# Side-chain replacements in a minibinder against BolA

The target was the BolA protein from Pasteurellaceae.

Target sequence: MEPKQIEEILVAALDADEIHVQGEGSHFGVIVVSDSIAALSPVKRQQVVYAPLTERDLFATGAIHALTIKVFSKEKWKNERLLNMVG

Starting minibinder sequence: DDEVDEEEAYEALAEINSVKHAAMEALSRASSDSALAKVMRYYMRLFRRILRRIRRAVRSGRLSPGEAEELEEQIRLMARHVIARYEYRRRLQ

This is the structural model for those sequences.
Amino acid sequence: MEPKQIEEILVAALDADEIHVQGEGSHFGVIVVSDSIAALSPVKRQQVVYAPLTERDLFATGAIHALTIKVFSKEKWKNERLLNMVG
Amino acid sequence: DDEVDEEEAYEALAEINSVKHAAMEALSRASSDSALAKVMRYYMRLFRRILRRIRRAVRSGRLSPGEAEELEEQIRLMARHVIARYEYRRRLQ
């Protein structure tokens, strides 16, 4: 499973300004920049991201084993970008 | 420093996800139906233990009932992922 494939799924499914996916094999990190998603509880933020991936059986097939999710508002992302991305 | 309720929910969520991730790794390494079943029994027990701790946190006021319901939904989702992975692996064996 490639990061770009996950990114395309999430871009199509989520109400987000930016989605960044990194990782290799079956271990991935996702950053979602979205005011609407960031307004949700910590649990619901993750559930929103898991939903489109679950619908495609990506956990069942083992394409994804581990998924780390970080969600930022647009304002908070301006201050966090350099700490969370490499170039 | 984080607020108490938000920090407690975040810690529980991290634990739930950690158990799921470990279960996925163990299921991917298991080489027999017997090993797969053993992994399932162990990790389902860990999810049940977390659920009991969530119940205690509500009683002690460390989580609201609403936060607990959301965390229980997360446990059910993570367990569904693990069960689906287990069933997929069994069909390929």
């Amino acid at each position: 499973m490639e990061p770009k494939q996950i990114e395309e799924i999430l871009v199509a499914a989520l109400d987000a300004d930016e989605i960044h996916v990194q990782g290799e094999g079956s271990h991935f990190g996702v950053i979602v920049v979205s005011d609407s998603i960031a307004a949700l509880s910590p649990v619901k933020r993750q559930q929103v991201v898991y939903a489109p991936l679950t619908e495609r059986d990506l956990f069942a097939t083992g394409a994804i084993h581990a998924l780390t999710i970080k969600v930022f508002s647009k304002e908070k992302w301006k201050n966090e970008r350099l700490l969370n991305m490499v170039g | 420093d984080d607020e108490v309720d938000e920090e407690e929910a975040y810690e529980a969520l991290a634990e739930i996800n950690s158990v799921k991730h470990a279960a996925m790794e163990a299921l991917s390494r298991a080489s027999s139906d017997s090993a797969l079943a053993k992994v399932m029994r162990y990790y389902m027990r860990l999810f049940r233990r977390i659920l009991r701790r969530i119940r205690r946190a509500v009683r002690s006021g460390r989580l609201s009932p609403g936060e607990a319901e959301e965390l229980e939904e997360q446990i059910r989702l993570m367990a569904r992922h693990v069960i689906a992975r287990y069933e997929y692996r069994r069909r390929l064996q």

All structures and binding outcomes described here were computed rather than measured.

## 1. Candidate p.Glu73Pro

The replacement p.Glu73Pro, in binder helix 3, scored below the starting design, which remained the current lead. Both side chains only grazed target Gln47, so the contacts did not explain the loss. Proline lacks a backbone amide hydrogen and may have disturbed the helix.

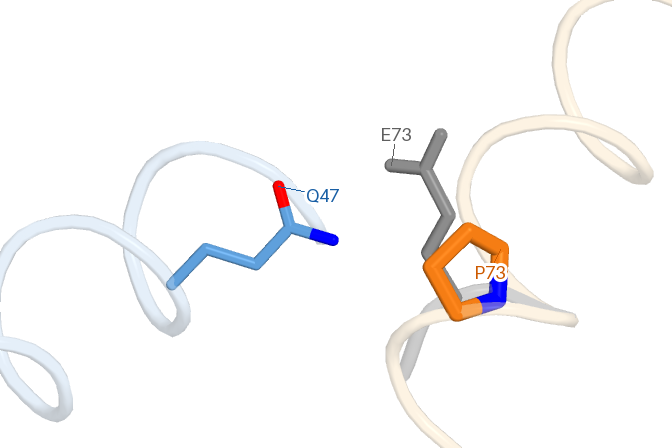
The p.Glu73Pro replacement beside Gln47, with the old side chain in gray, the new one in orange and target residues in blue. Only one of the repeated predictions is pictured each time, with dashes for its possible hydrogen bonds; the description keeps to bonds found in a majority of the models.

## 2. Candidate p.Tyr88Trp

With p.Tyr88Trp, late in helix 3, computed binding was essentially unchanged, and tyrosine was kept. Each aromatic ring rested against target Ala60 and Thr61. The larger indole found no additional partner, suggesting that tyrosine already covered this patch adequately.

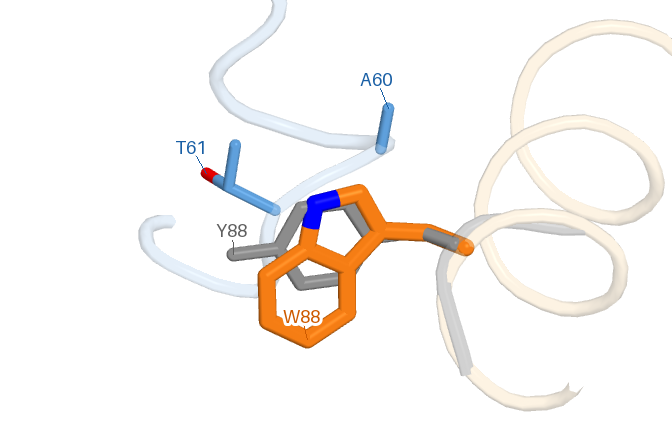
The p.Tyr88Trp replacement with target Ala60 and Thr61.

## 3. Candidate p.Asn17Tyr

In helix 1, p.Asn17Tyr was predicted to impair binding severely. Asparagine had formed a hydrogen bond with target Gln46, whereas the tyrosine variant could not be placed reliably on the target. A bulky ring may not have fitted where a compact amide had served.

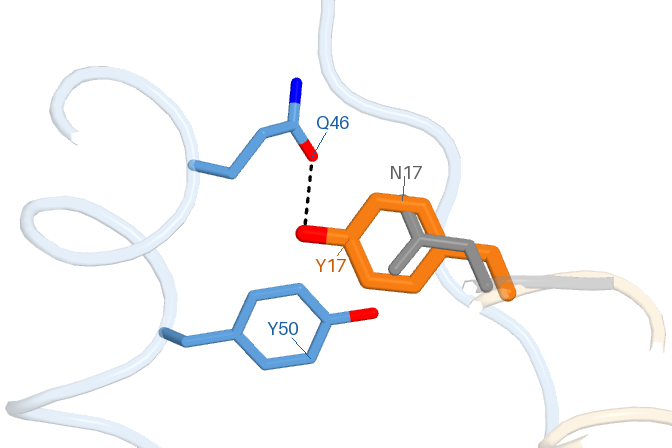
The p.Asn17Tyr replacement with target Gln46 and Tyr50.

## 4. Candidate p.Leu13Gln

The helix 1 replacement p.Leu13Gln ranked far worse than the current lead. Leucine had lain against target Pro42, Val43 and Gln46, and glutamine retained only the first two. Binder Tyr10 also lost Pro42, although binder Leu77 gained contact with target Gln47. A polar amide was probably a poor partner for the nonpolar proline and valine.

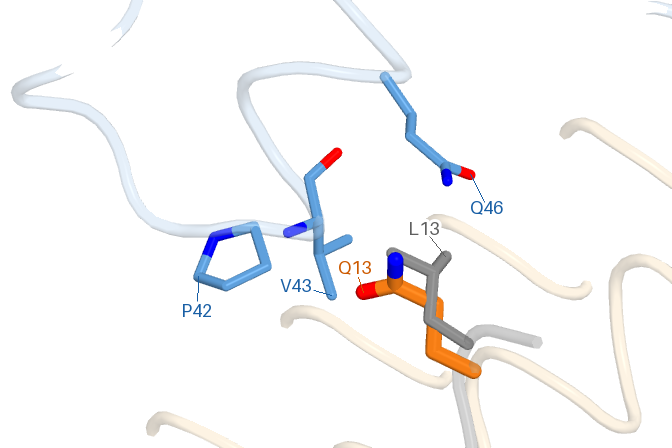
The p.Leu13Gln replacement with target Pro42, Val43 and Gln46.

## 5. Candidate p.Glu70Ser

Computed binding went down with p.Glu70Ser in helix 3. Glutamate had hydrogen-bonded to target Ser41 and leaned against Val43 and Lys44, of which serine kept only Val43. New hydrogen bonds, from the serine backbone to target Gln47 and from binder Lys20 to the target His65 backbone, apparently did not compensate for the lost reach and charge.

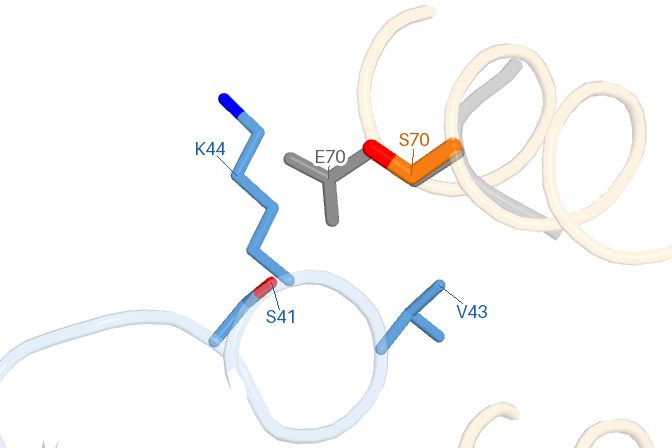
The p.Glu70Ser replacement with target Ser41, Val43 and Lys44.

## 6. Candidate p.Leu71Asp

The candidate carrying p.Leu71Asp, in helix 3, was predicted to bind much worse. Aspartate preserved leucine's contact with target Val43 and added a hydrogen bond to Ser41, while binder Gln74 settled against target Gln47. However, binder Leu13, Lys20 and His21 lost contact with target Gln46, Phe59 and Ala66, respectively. Placing a charge at this hydrophobic position may have shifted how the whole binder sat.

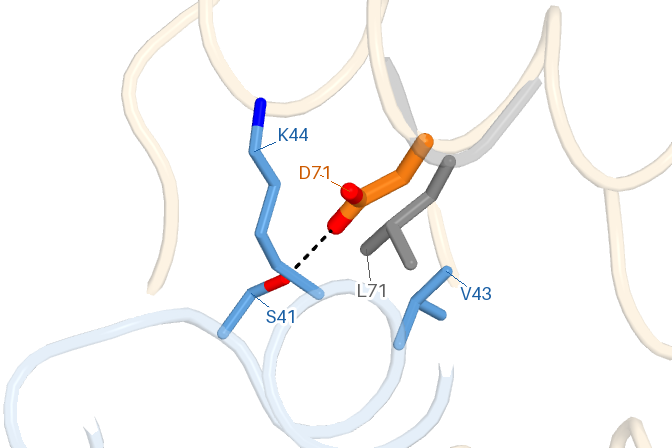
The p.Leu71Asp replacement with target Ser41, Val43 and Lys44, the old binder being superposed on the new pose.

## 7. Candidate p.Arg85Thr

Further along helix 3, p.Arg85Thr scored far below the current lead. Arginine had hydrogen-bonded to the backbone of target Ala60 and Thr61 and lain along Thr61 and Gly62. No dependable binding arrangement emerged with threonine, which was presumably too short to reach those backbone groups.

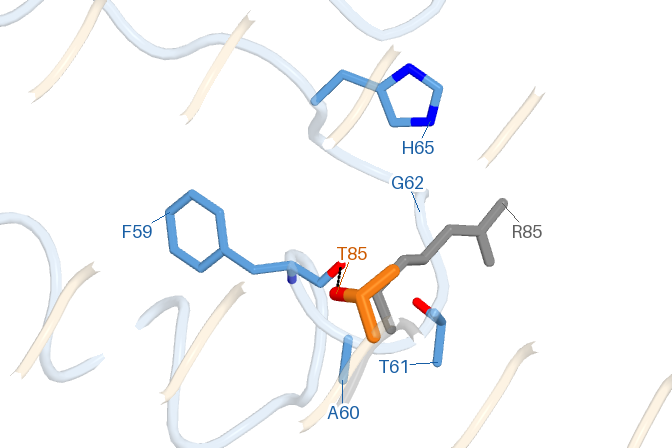
The p.Arg85Thr replacement with target Phe59, Ala60, Thr61, Gly62 and His65.

## 8. Candidate p.Glu73Ser

The replacement p.Glu73Ser was predicted to improve binding, and this candidate became the current lead. Where glutamate had only brushed target Gln47, serine formed a hydrogen bond with it. The short side chain seemed to place its hydroxyl well, and unlike proline it left the helix backbone free to bond normally.

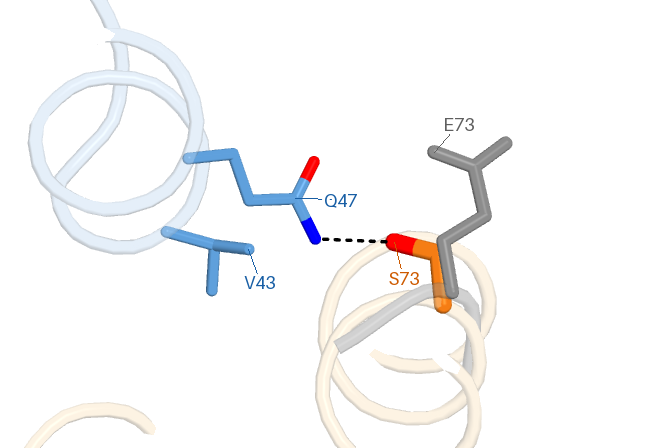
The p.Glu73Ser replacement with target Val43 and Gln47.

## 9. Candidate p.Leu71Lys

Computed binding fell sharply when p.Leu71Lys was added to the new lead. Leucine now made only marginal contact with target Val43, yet the lysine variant gave no trustworthy complex. Since both charges had fared badly here, leucine's hydrophobicity may have mattered beyond its direct contact, perhaps by supporting the binder's own fold.

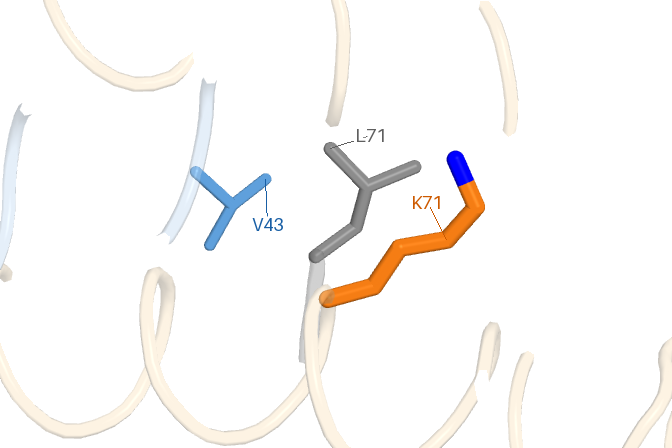
The p.Leu71Lys replacement with target Val43.

## 10. Candidate p.Leu77Val

The helix 3 replacement p.Leu77Val ranked worse than the current lead. Leucine had rested on target Gln47 and Tyr50, but valine lost Tyr50 and scarcely reached Gln47. Hydrophobic character alone therefore seemed insufficient without the length to meet the aromatic ring.

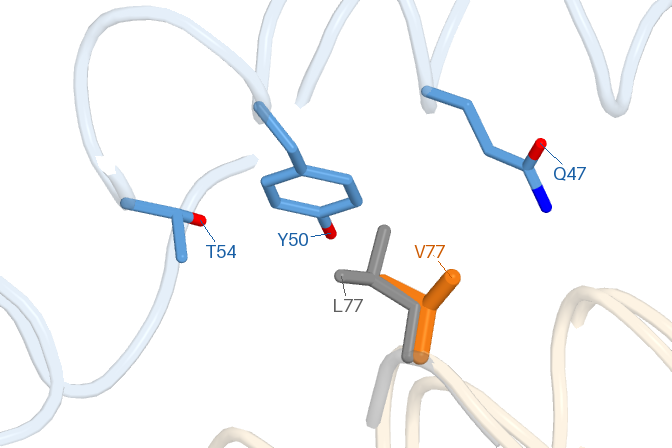
The p.Leu77Val replacement with target Gln47, Tyr50 and Thr54.

## 11. Candidate p.Glu70Trp

With p.Glu70Trp, the binder was predicted to bind far worse. In the current lead, glutamate formed a salt bridge with target Lys44 in addition to its contacts with Ser41 and Val43. The tryptophan variant had no reliable placement, plausibly because a large, neutral ring could not reproduce these polar interactions.

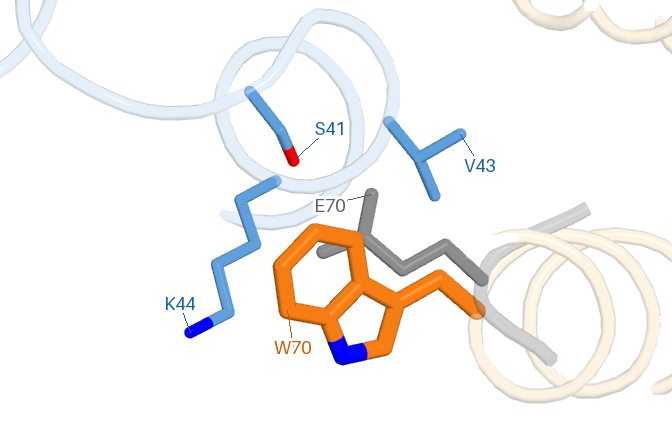
The p.Glu70Trp replacement with target Ser41, Val43 and Lys44.

## 12. Candidate p.Ala9Tyr

In helix 1, p.Ala9Tyr scored about level with the current lead and was not retained. Alanine had made no consistent contact, while tyrosine lay against target Pro42 and Val43 and hydrogen-bonded to the Val43 backbone. Why these additions brought no predicted benefit was unclear.

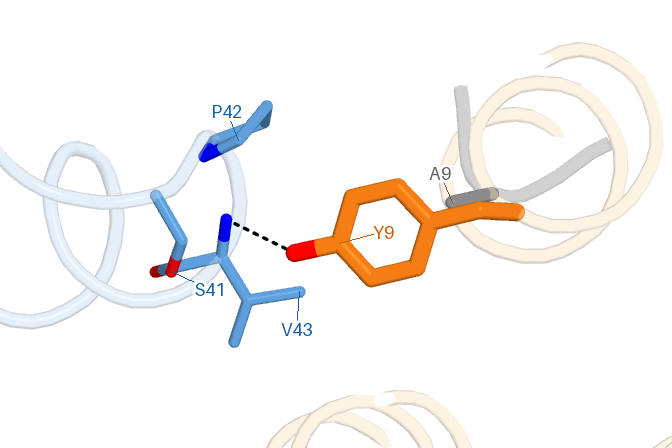
The p.Ala9Tyr replacement with target Ser41, Pro42 and Val43.

## 13. Candidate p.Lys20Gln

The helix 1 replacement p.Lys20Gln left computed binding much as it was, so lysine stayed. Its contact with target Phe59 gave way to a hydrogen bond between glutamine and the target His65 backbone. The two interactions may have been of similar value, and the positive charge appeared dispensable in this lead.

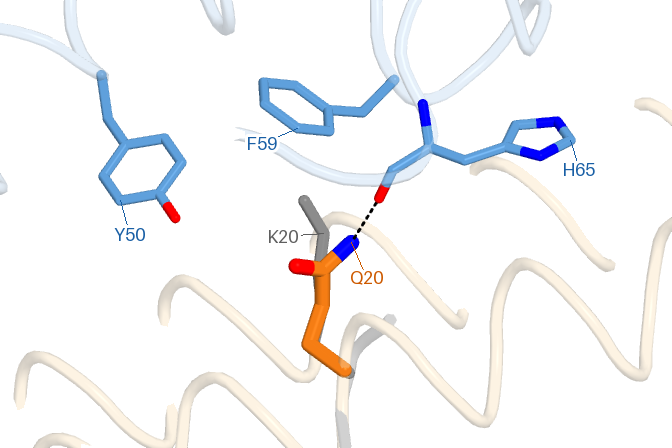
The p.Lys20Gln replacement with target Tyr50, Phe59 and His65.

## 14. Candidate p.Glu70Asn

The candidate with p.Glu70Asn ranked much worse than the current lead. Asparagine still touched target Val43 but lost the Ser41 hydrogen bond and all contact with Lys44, including the salt bridge. Together with the serine and tryptophan results, this suggested a need for glutamate's combination of length and negative charge.

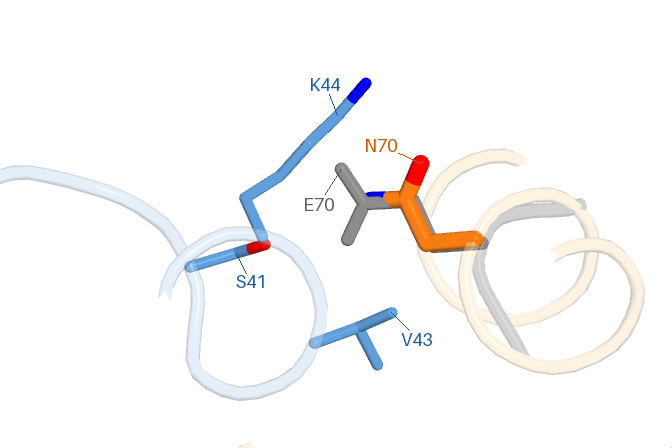
The p.Glu70Asn replacement with target Ser41, Val43 and Lys44.

## 15. Candidate p.His81Leu

Computed binding went up with p.His81Leu in helix 3, and this candidate became the current lead. Leucine kept histidine's contacts with target Tyr50, Thr54 and Phe59 but gave up the hydrogen bond to Thr54. Binder Lys20 gained a hydrogen bond to target Tyr50, while binder Gln74 and Arg85 gained contact with target Val43 and Ala60, respectively. The largely aromatic patch probably suited a nonpolar side chain, though these adjustments may also have contributed.

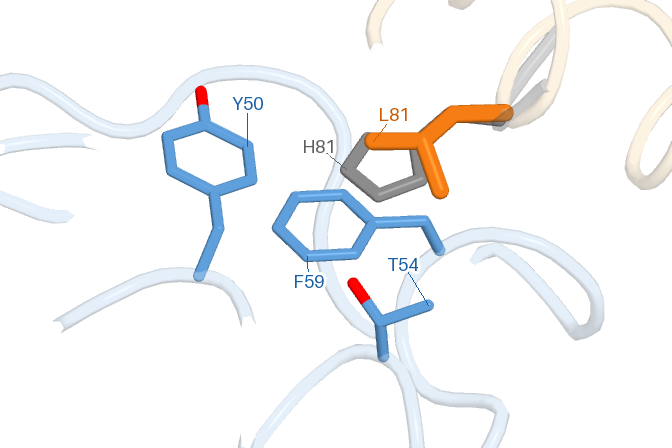
The p.His81Leu replacement with target Tyr50, Thr54 and Phe59.

## 16. Candidate p.Glu25Asp

The helix 1 replacement p.Glu25Asp ranked about the same as the current lead, which kept glutamate. Both acids hydrogen-bonded to target His27 and His65, although binder Arg85 lost its side-by-side contact with target Ala60. The histidine pair appeared to accept a carboxylate at either length.

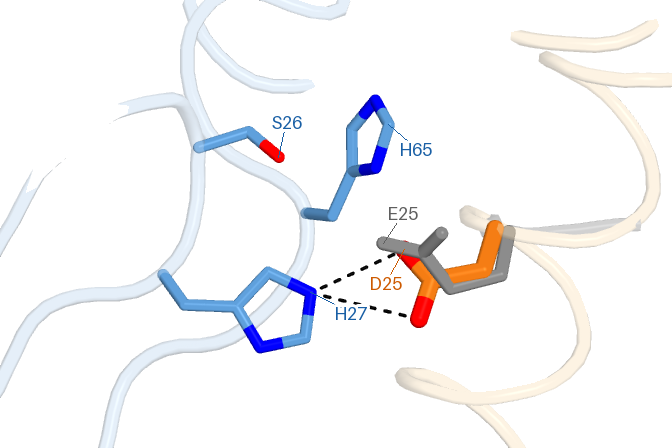
The p.Glu25Asp replacement with target Ser26, His27 and His65.

## 17. Candidate p.Gln74Trp

No appreciable change in binding was predicted for p.Gln74Trp in helix 3, and it was not carried forward. Glutamine had touched target Val43 and hydrogen-bonded to Gln46 and Gln47. Tryptophan covered all three and Tyr50 without those bonds. Binder Leu71 gained contact with target Val43, but binder Ser73 lost its bond to Gln47. Broader packing seemingly offset the lost polar interactions.

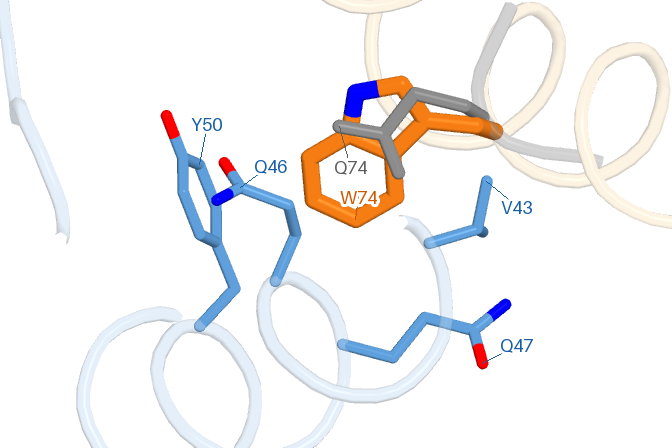
The p.Gln74Trp replacement with target Val43, Gln46, Gln47 and Tyr50.

## 18. Candidate p.Tyr43His

In binder helix 2, p.Tyr43His scored on a par with the current lead and was not adopted. Neither side chain made lasting contact with the target, consistent with a position outside the interface.

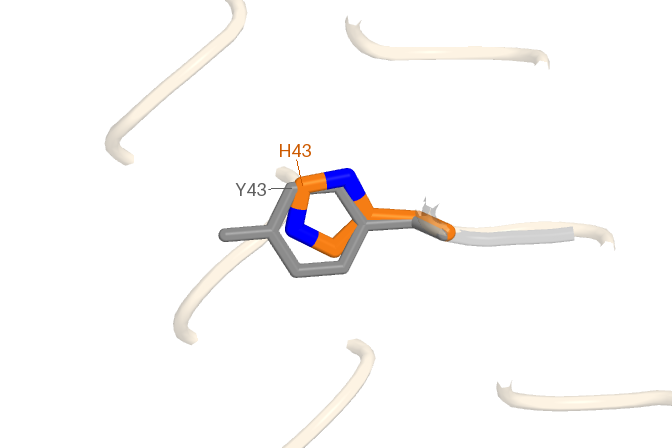
The p.Tyr43His replacement, with no target residue near enough to be drawn.

## The final design and what the predictions favored

The best design combined p.Glu73Ser and p.His81Leu. It ranked far better than the starting design, and its interface was predicted with confidence.

Final minibinder sequence: DDEVDEEEAYEALAEINSVKHAAMEALSRASSDSALAKVMRYYMRLFRRILRRIRRAVRSGRLSPGEAEELESQIRLMARLVIARYEYRRRLQ

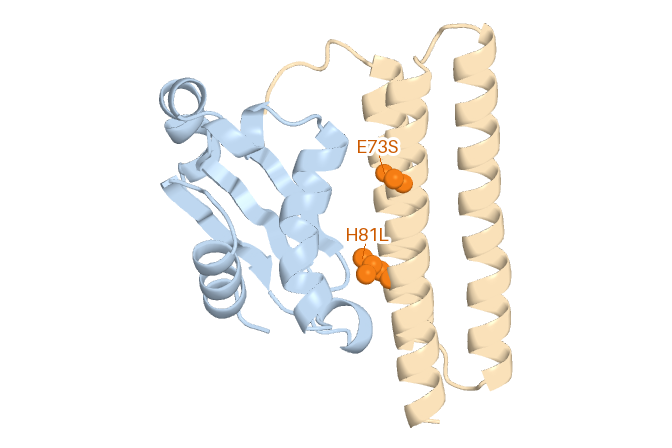
The final complex, with the target in pale blue, the binder in pale orange and side chains that differ from the start as orange spheres.

Binder helices 1 and 3 carried the interface. The predictions favored leucine at binder positions 13 and 71, near target Val43, and at 77 and 81, against target Tyr50. At position 81, nonpolar packing was preferred even at the cost of a hydrogen bond.

Around these hydrophobic contacts, the predictions favored polar side chains of the appropriate reach. Binder Glu70 served target Ser41 and Lys44, the compact Asn17 and Ser73 met target Gln46 and Gln47, and the long Arg85 reached the backbone of target Ala60 and Thr61. Either acid at binder position 25 suited target His27 and His65, either tested aromatic suited position 88, and positions 9, 20, 43 and 74 tolerated the one alternative tried at each. Binder Tyr10, His21, Met24, Ser28, Met78 and Ala84 also contacted the target but were never varied.

The predictions disfavored a polar amide at binder position 13, either charge at 71, bulky rings at 17 or 70, shorter side chains at 70, 77 or 85, and proline at 73. Additional contacts alone did not ensure better computed binding.